# Side-chain requirements of a nanobody interface with a HicB family protein

The target was a bacterial HicB family protein, possibly a single domain of it, with the sequence: MNFKIEIEREDDGRWIAEVPDLPGVMTYGKSRDEAMAHVQALALRVLADRLDHAETAPDPLSVTFKAA

The starting binder was a nanobody (VHH) of 126 residues: QVQLQESGGGLVQAGGSLRLSCAASERTSDIYTVGWFRQGPGKEREFAAAINWRDGSTYYADSVKGRFTISRDNDKNTVYLQMNSLKPDDTAVYYCAASPYFLRGLVPIPALYDYWGQGTQVTVSS

This is the structural model for those sequences.
Amino acid sequence: MNFKIEIEREDDGRWIAEVPDLPGVMTYGKSRDEAMAHVQALALRVLADRLDHAETAPDPLSVTFKAA
Amino acid sequence: QVQLQESGGGLVQAGGSLRLSCAASERTSDIYTVGWFRQGPGKEREFAAAINWRDGSTYYADSVKGRFTISRDNDKNTVYLQMNSLKPDDTAVYYCAASPYFLRGLVPIPALYDYWGQGTQVTVSS
């Protein structure tokens, strides 16, 4: 699975990061590095939650993030 | 570490109101979302309401929309849950939870909350 990260600075100095291919995976950080770390952590927790609630075990997966 | 303390629980008759409070132990920029979850007798823990700490956006479970209002007081590091028109089905232990993530549509997922209070009992008599 290959996820694109979109990240930008907002007018109030916060950094917002999003993984568009995972609905709802968007979060803030006080710096670019923090927002990048937070959005990847959030994406992985969402994927983990999906695996815990899957009715069948999926094939082994590989997860890659690429910042835009 | 952030510690969360709930208060305001108690016994109330159906149709009554209560206001729950969740106080954070410190001012921290590491918290972006505060939510309320509840667990009724013999039931699984379920989402009730959440508020984003910075922009004030609010989210509600369908079962509580129109009756519960979540709000915040940034000066006191406190989040409130105003519960009106209470029904016996609202009887539960209510847990305050906090997340380092700016959760939006993901607010119902308990695994995304890193900090939890010990809970406060709300009992609604018929």

Residues are numbered sequentially along each chain, not by an antibody scheme. All structures and changes in binding described here were computed, and none was checked by experiment.

The site spanned three adjoining parts of the target: a helical face bearing H38, A41, L42, R45, V46 and D49, a loop from P23 to V25, and strands bearing R14, I16, M26, T27 and Y28. The starting binder approached it mainly through CDR3, while CDR1 reached toward target Y28, K30 and E34. Each round applied one or more substitutions to the running best, initially the starting design, and was judged against it.

## The CDR1 and CDR2 flank and the target helix

Round 1 tested Y32R/L112F/D114G. Binder Y32 had rested on target Y28 and hydrogen-bonded to E34, L112 had lain against L42 and R45, and D114 had formed a salt bridge with R45. The combination seemed to hurt predicted binding and was dropped. No reliable bound arrangement emerged. Removing the charge partner of R45 while enlarging a nearby side chain could have unsettled the helical contacts, but no single substitution could be blamed.

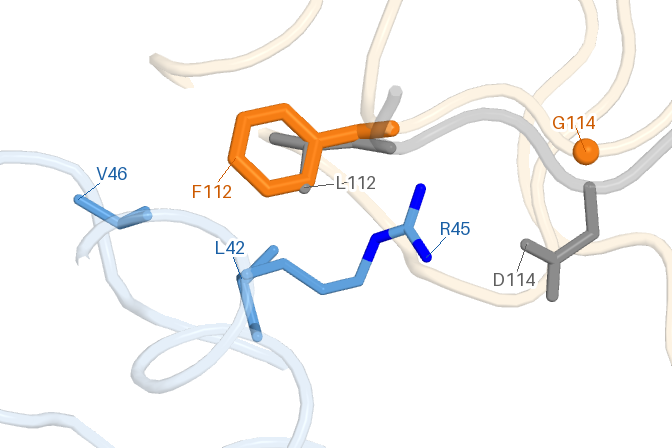
L112F and D114G beside target L42, R45 and V46, with old side chains in gray, new ones in orange and target residues in blue. Dashes in these pictures mark polar contacts in a single prediction; the description keeps to bonds found in a majority of the models.

Round 2 made Y32F alone, removing the hydroxyl from the binder residue that touched target Y28 and E34. With it in place, computed binding stayed about level, and the starting design was retained. F32 held no stable contact. Binder F102 gained target M26 but lost T27, and Y101 lost A41. The contacts of Y32 therefore appeared dispensable.

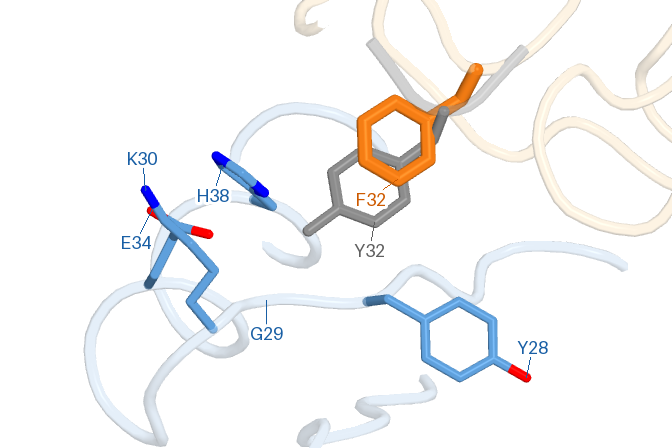
Y32F with target Y28, K30, E34 and H38.

Round 3 introduced R54Y in CDR2, where the arginine had only grazed target R14. The model indicated that this likely favored complex formation, and it became the running best. Y54 also made little contact with R14, and binder Y101 lost A41, so the contacts did not explain the gain. Removing a positive charge near a target arginine may have eased repulsion.

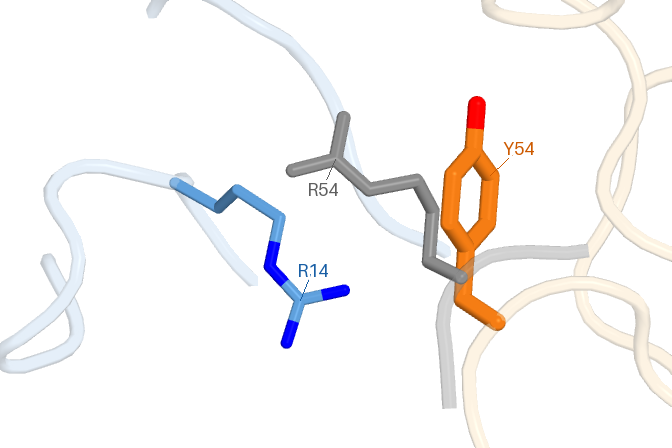
R54Y near target R14.

Round 4 combined Y101H/L112S. Binder Y101 had covered target H38, L42 and R45, and L112 had touched L42, R45 and V46. Predicted affinity after these substitutions was sharply reduced, and they were discarded. The binder could no longer be placed with confidence. Both replacements were smaller and more polar, so together they probably deprived the helix around L42 of hydrophobic cover.

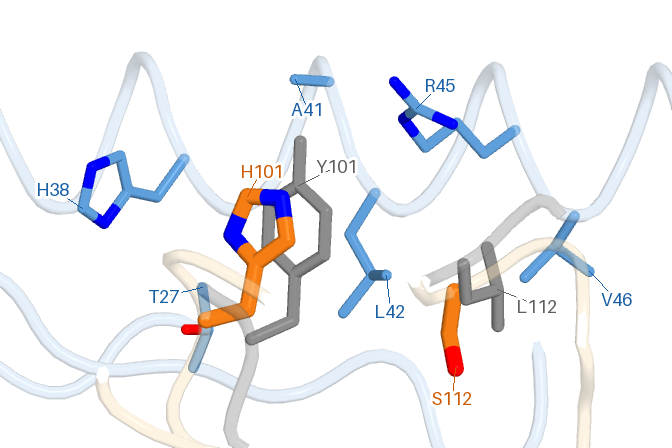
Y101H and L112S facing target H38, A41, L42, R45 and V46.

## The strand edge and adjoining loop

Round 5 tested Y32W/F102I/L112F. Binder Y32 and F102 had both leaned on target Y28, F102 had also made a backbone hydrogen bond to T27, and L112 had met L42, R45 and V46. Following these changes, modelled binding was weakened, and the running best stood. The position of the binder was again uncertain. L112F was shared with round 1, which raised a suspicion of crowding at the helix, although the ring lost at 102 and the bulk added at 32 were also possible causes.

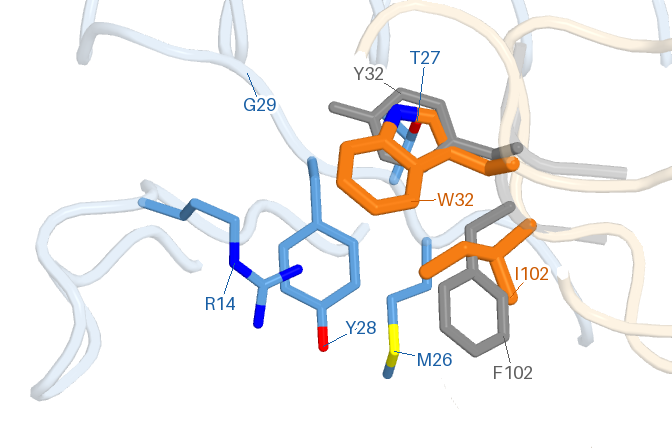
F102I and Y32W near target R14, M26, T27 and Y28.

Round 6 made L106F, enlarging a binder residue that lay against target G24 and V25. Were it adopted, the target was predicted to be held more weakly, so leucine stayed. F106 kept both contacts and added V46. Greater reach was thus no advantage, perhaps because a rigid ring fitted the space between loop and helix less well than a branched aliphatic chain.

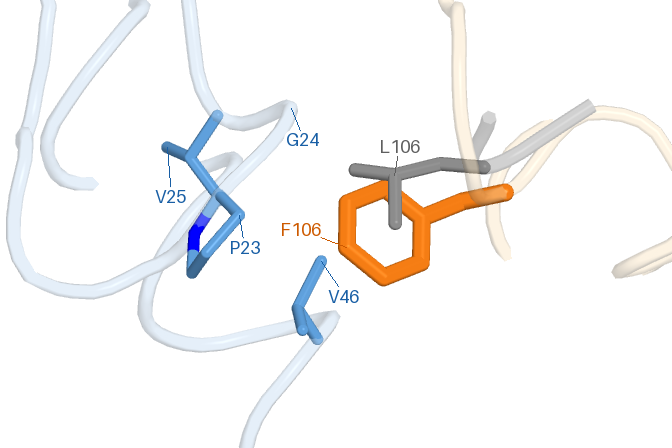
L106F among target P23, G24, V25 and V46.

Round 7 introduced Y32S/F102Y/R104I. Binder Y32 had touched target Y28, F102 had engaged Y28 and the T27 backbone, and R104 had lain on M26. This set seemed to help predicted binding, and all three were carried forward. S32 made no lasting contact, Y102 preserved the interactions of phenylalanine, and I104 spanned both M26 and Y28. Elsewhere, binder D55 formed a salt bridge with target R14, Y101 regained A41 and L106 reached V46, while I109 left D49. A nonpolar side chain plausibly suited the methionine and aromatic ring better than arginine had, but the gain belonged to the set as a whole.

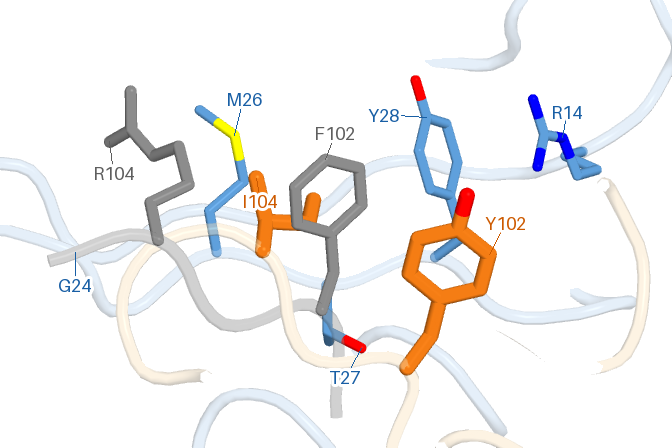
F102Y and R104I over target R14, M26, T27 and Y28.

Round 8 applied Y102F/I104R, reversing two of those substitutions while keeping S32. Binder Y102 had contacted target T27 and Y28, and I104 had contacted M26 and Y28. With the original pair in place, computed binding fell, and the reversal was not kept. F102 added M26, but R104 no longer reached Y28. The D55 salt bridge and the contact of L106 with V46 disappeared, although L112 gained V46. Y102 and I104 thus appeared useful as a pair, without their shares being resolved.

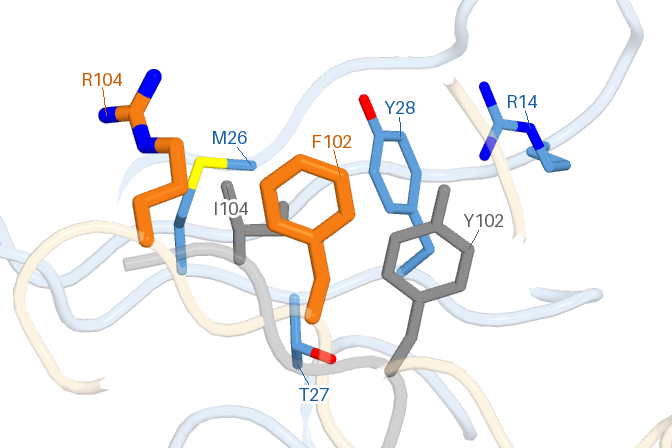
Y102F and I104R over target R14, M26, T27 and Y28.

## CDR3 across the helix and strand

Round 9 made Y101I. The binder tyrosine had lain along target H38, A41, L42 and R45 and hydrogen-bonded to R45. By prediction, the substitution likely disfavored complex formation, and it was set aside. I101 touched only H38 and L42, and binder L106 shifted from V46 to L42. Isoleucine was presumably too short to cover this stretch of helix, and its side chain could not hydrogen-bond.

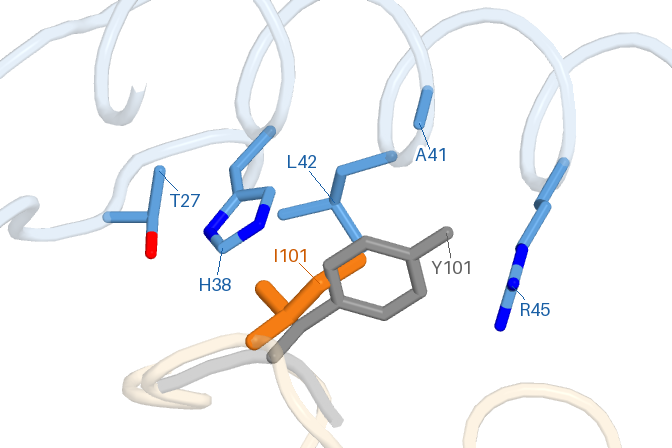
Y101I against target H38, A41, L42 and R45.

Round 10 tested Y102M at the binder position that bonded to the backbone of target T27 and rested on Y28. Expected affinity after this substitution was lower, so tyrosine remained. M102 kept both interactions, leaving the loss unexplained by contacts alone. Since phenylalanine had also been part of a weaker variant in round 8, both the ring and the hydroxyl of tyrosine may have mattered.

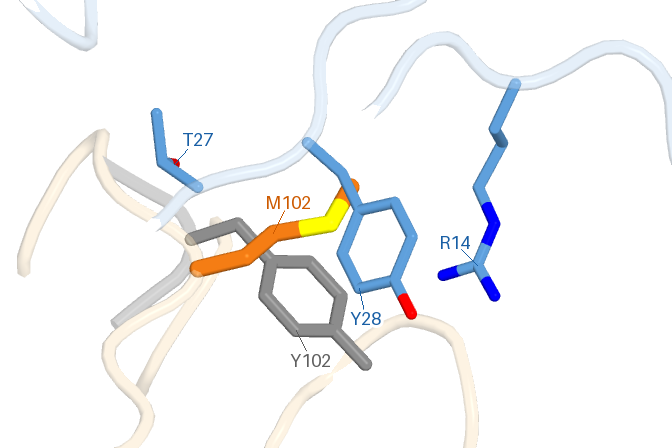
Y102M near target R14, T27 and Y28.

Round 11 made L112V, shortening a binder side chain that touched target L42 and R45. Following this change, predicted binding was enhanced, and the variant became the running best. V112 retained both contacts, and binder L106 additionally reached L42. A compact hydrophobic residue may have let CDR3 settle more closely on the helix. This reading was consistent with the weaker variants containing bulky F112 or polar S112, though neither was tested alone.

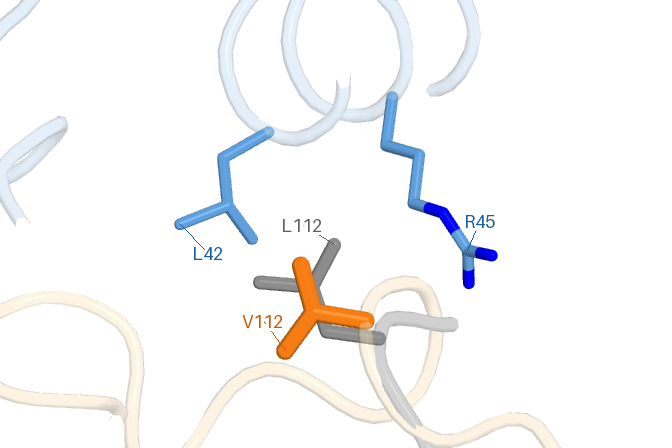
L112V beside target L42 and R45.

Round 12 tested Y101W, again replacing the binder tyrosine that covered target H38, A41, L42 and R45. Had it been adopted, the model suggested, the target would have been held less tightly, and it was not kept. W101 touched the same four residues but lacked the hydrogen bond to R45, and binder V112 lost its contact with that arginine. Taken with Y101I, this implied that the position benefited from a ring carrying a well-placed hydroxyl, beyond hydrophobic surface alone.

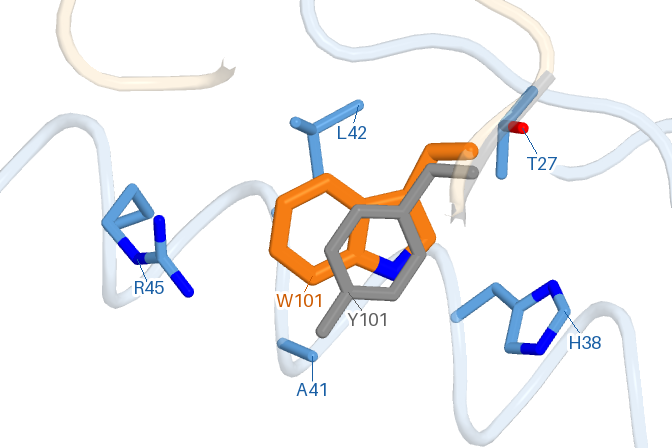
Y101W against target H38, A41, L42 and R45.

## The charged rim and hydrophobic centre

Round 13 introduced Y54E at a binder position that by then had no persistent target contact. The substitution seemed to strengthen computed binding and was carried forward. E54 formed a salt bridge with target K30, and binder L103 came to rest on L42. Position 54 had now improved from positive to neutral and from neutral to negative, as would be expected near the basic R14 and K30.

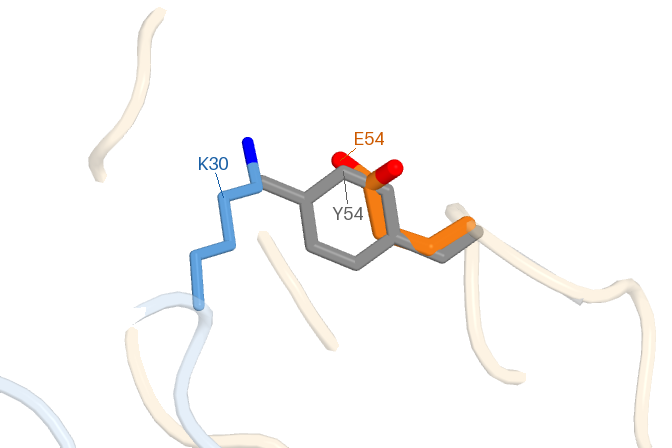
Y54E near target K30.

Round 14 combined Y101I/L106F. Binder Y101 had held its four helical contacts and the hydrogen bond to target R45, while L106 had touched G24, V25, L42 and V46. With both substitutions in place, modelled binding declined, and the running best was unchanged. I101 did not reach R45, and F106 exchanged L42 for P23. Binder V112 also lost R45, although I104 gained T27. Each substitution had been unfavorable alone, and pairing them gave no sign of rescue.

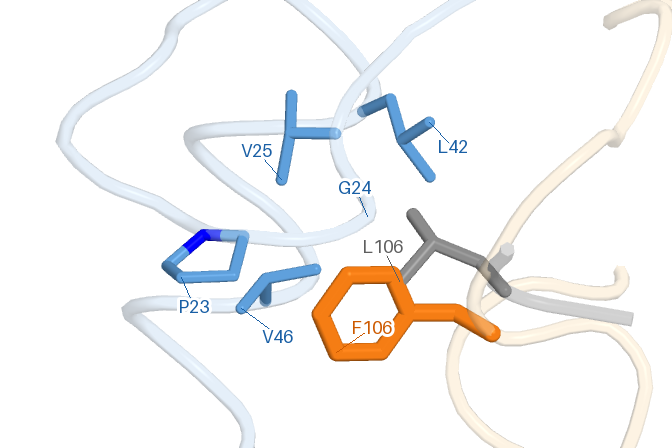
L106F, from the Y101I/L106F variant, among target P23, G24, V25, L42 and V46.

Round 15 tested D55G/L106F. Binder D55 had formed the salt bridge with target R14, and L106 had linked G24 and V25 to L42 and V46. The pair was predicted to disfavor complex formation strongly and was discarded. G55 had no stable partner, F106 again traded L42 for P23, and V112 lost R45. The decline exceeded that of L106F alone in an earlier background, suggesting that the salt bridge mattered, although glycine could also have loosened CDR2.

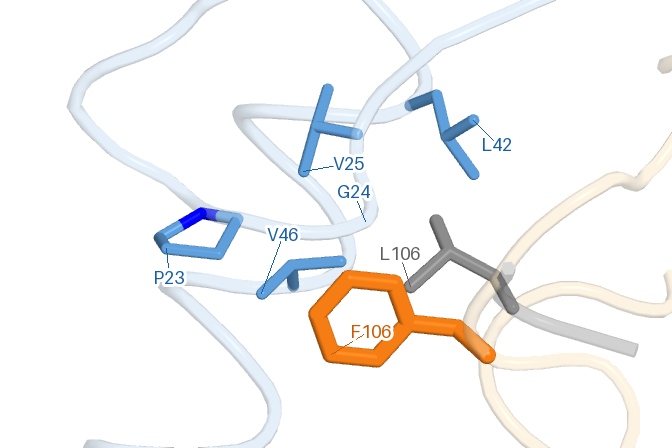
L106F, from the D55G/L106F variant, among target P23, G24, V25, L42 and V46.

Round 16 introduced I104F/P110E. Binder I104 had lain on target M26 and Y28, whereas P110 had made no consistent contact. Predicted affinity after these substitutions was improved, and both were kept. F104 covered M26, T27 and Y28, E110 had no stable target partner, and V112 lost R45. The broader nonpolar face at 104 offered a plausible explanation, but an effect of E110 on loop shape or charge could not be excluded.

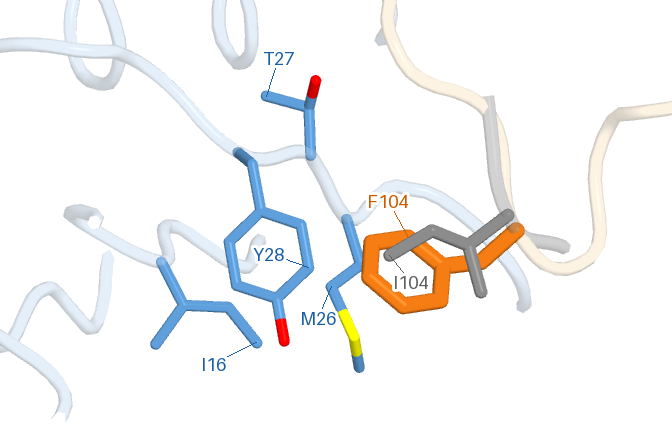
I104F over target I16, M26, T27 and Y28.

## What the target favored

The best design overall came from round 16 and carried Y32S/R54E/F102Y/R104F/P110E/L112V relative to the start. It was predicted to bind far better than the starting design, with a confidently modelled interface. Its sequence was: QVQLQESGGGLVQAGGSLRLSCAASERTSDISTVGWFRQGPGKEREFAAAINWEDGSTYYADSVKGRFTISRDNDKNTVYLQMNSLKPDDTAVYYCAASPYYLFGLVPIEAVYDYWGQGTQVTVSS

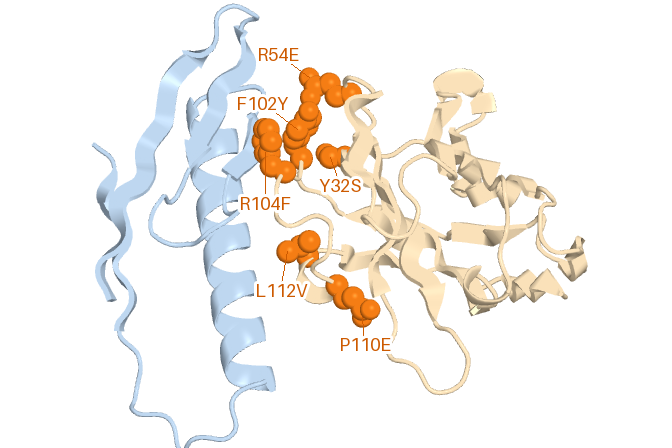
The complete final complex, with the target in pale blue, the binder in pale orange and side chains that differ from the start as orange spheres.

The predictions favored an interface carried by CDR3. On the helix, they preferred tyrosine at binder position 101, covering target H38, A41, L42 and R45 and hydrogen-bonding to R45. Aliphatic L103, L106 and the compact V112 gathered around target L42, with L106 also reaching G24, V25 and V46. Binder D114 paired with R45, and A111 made a backbone hydrogen bond to R45 while touching D49, though neither position was varied alone.

On the strand, the models favored tyrosine at 102, resting on target Y28 with a backbone hydrogen bond to T27, and a nonpolar residue at 104, with phenylalanine in the best design. In CDR2 they favored acidic side chains: D55 opposite target R14, and E54, although its salt bridge to K30 was not among the final contacts. Position 32 did not appear to need a target contact.

The predictions argued against isoleucine or tryptophan at 101, methionine at 102, phenylalanine at 106 and arginine at 54. Evidence from combined substitutions also cautioned, less firmly, against arginine at 104, bulky or polar residues at 112, and removal of the aspartates at 55 and 114.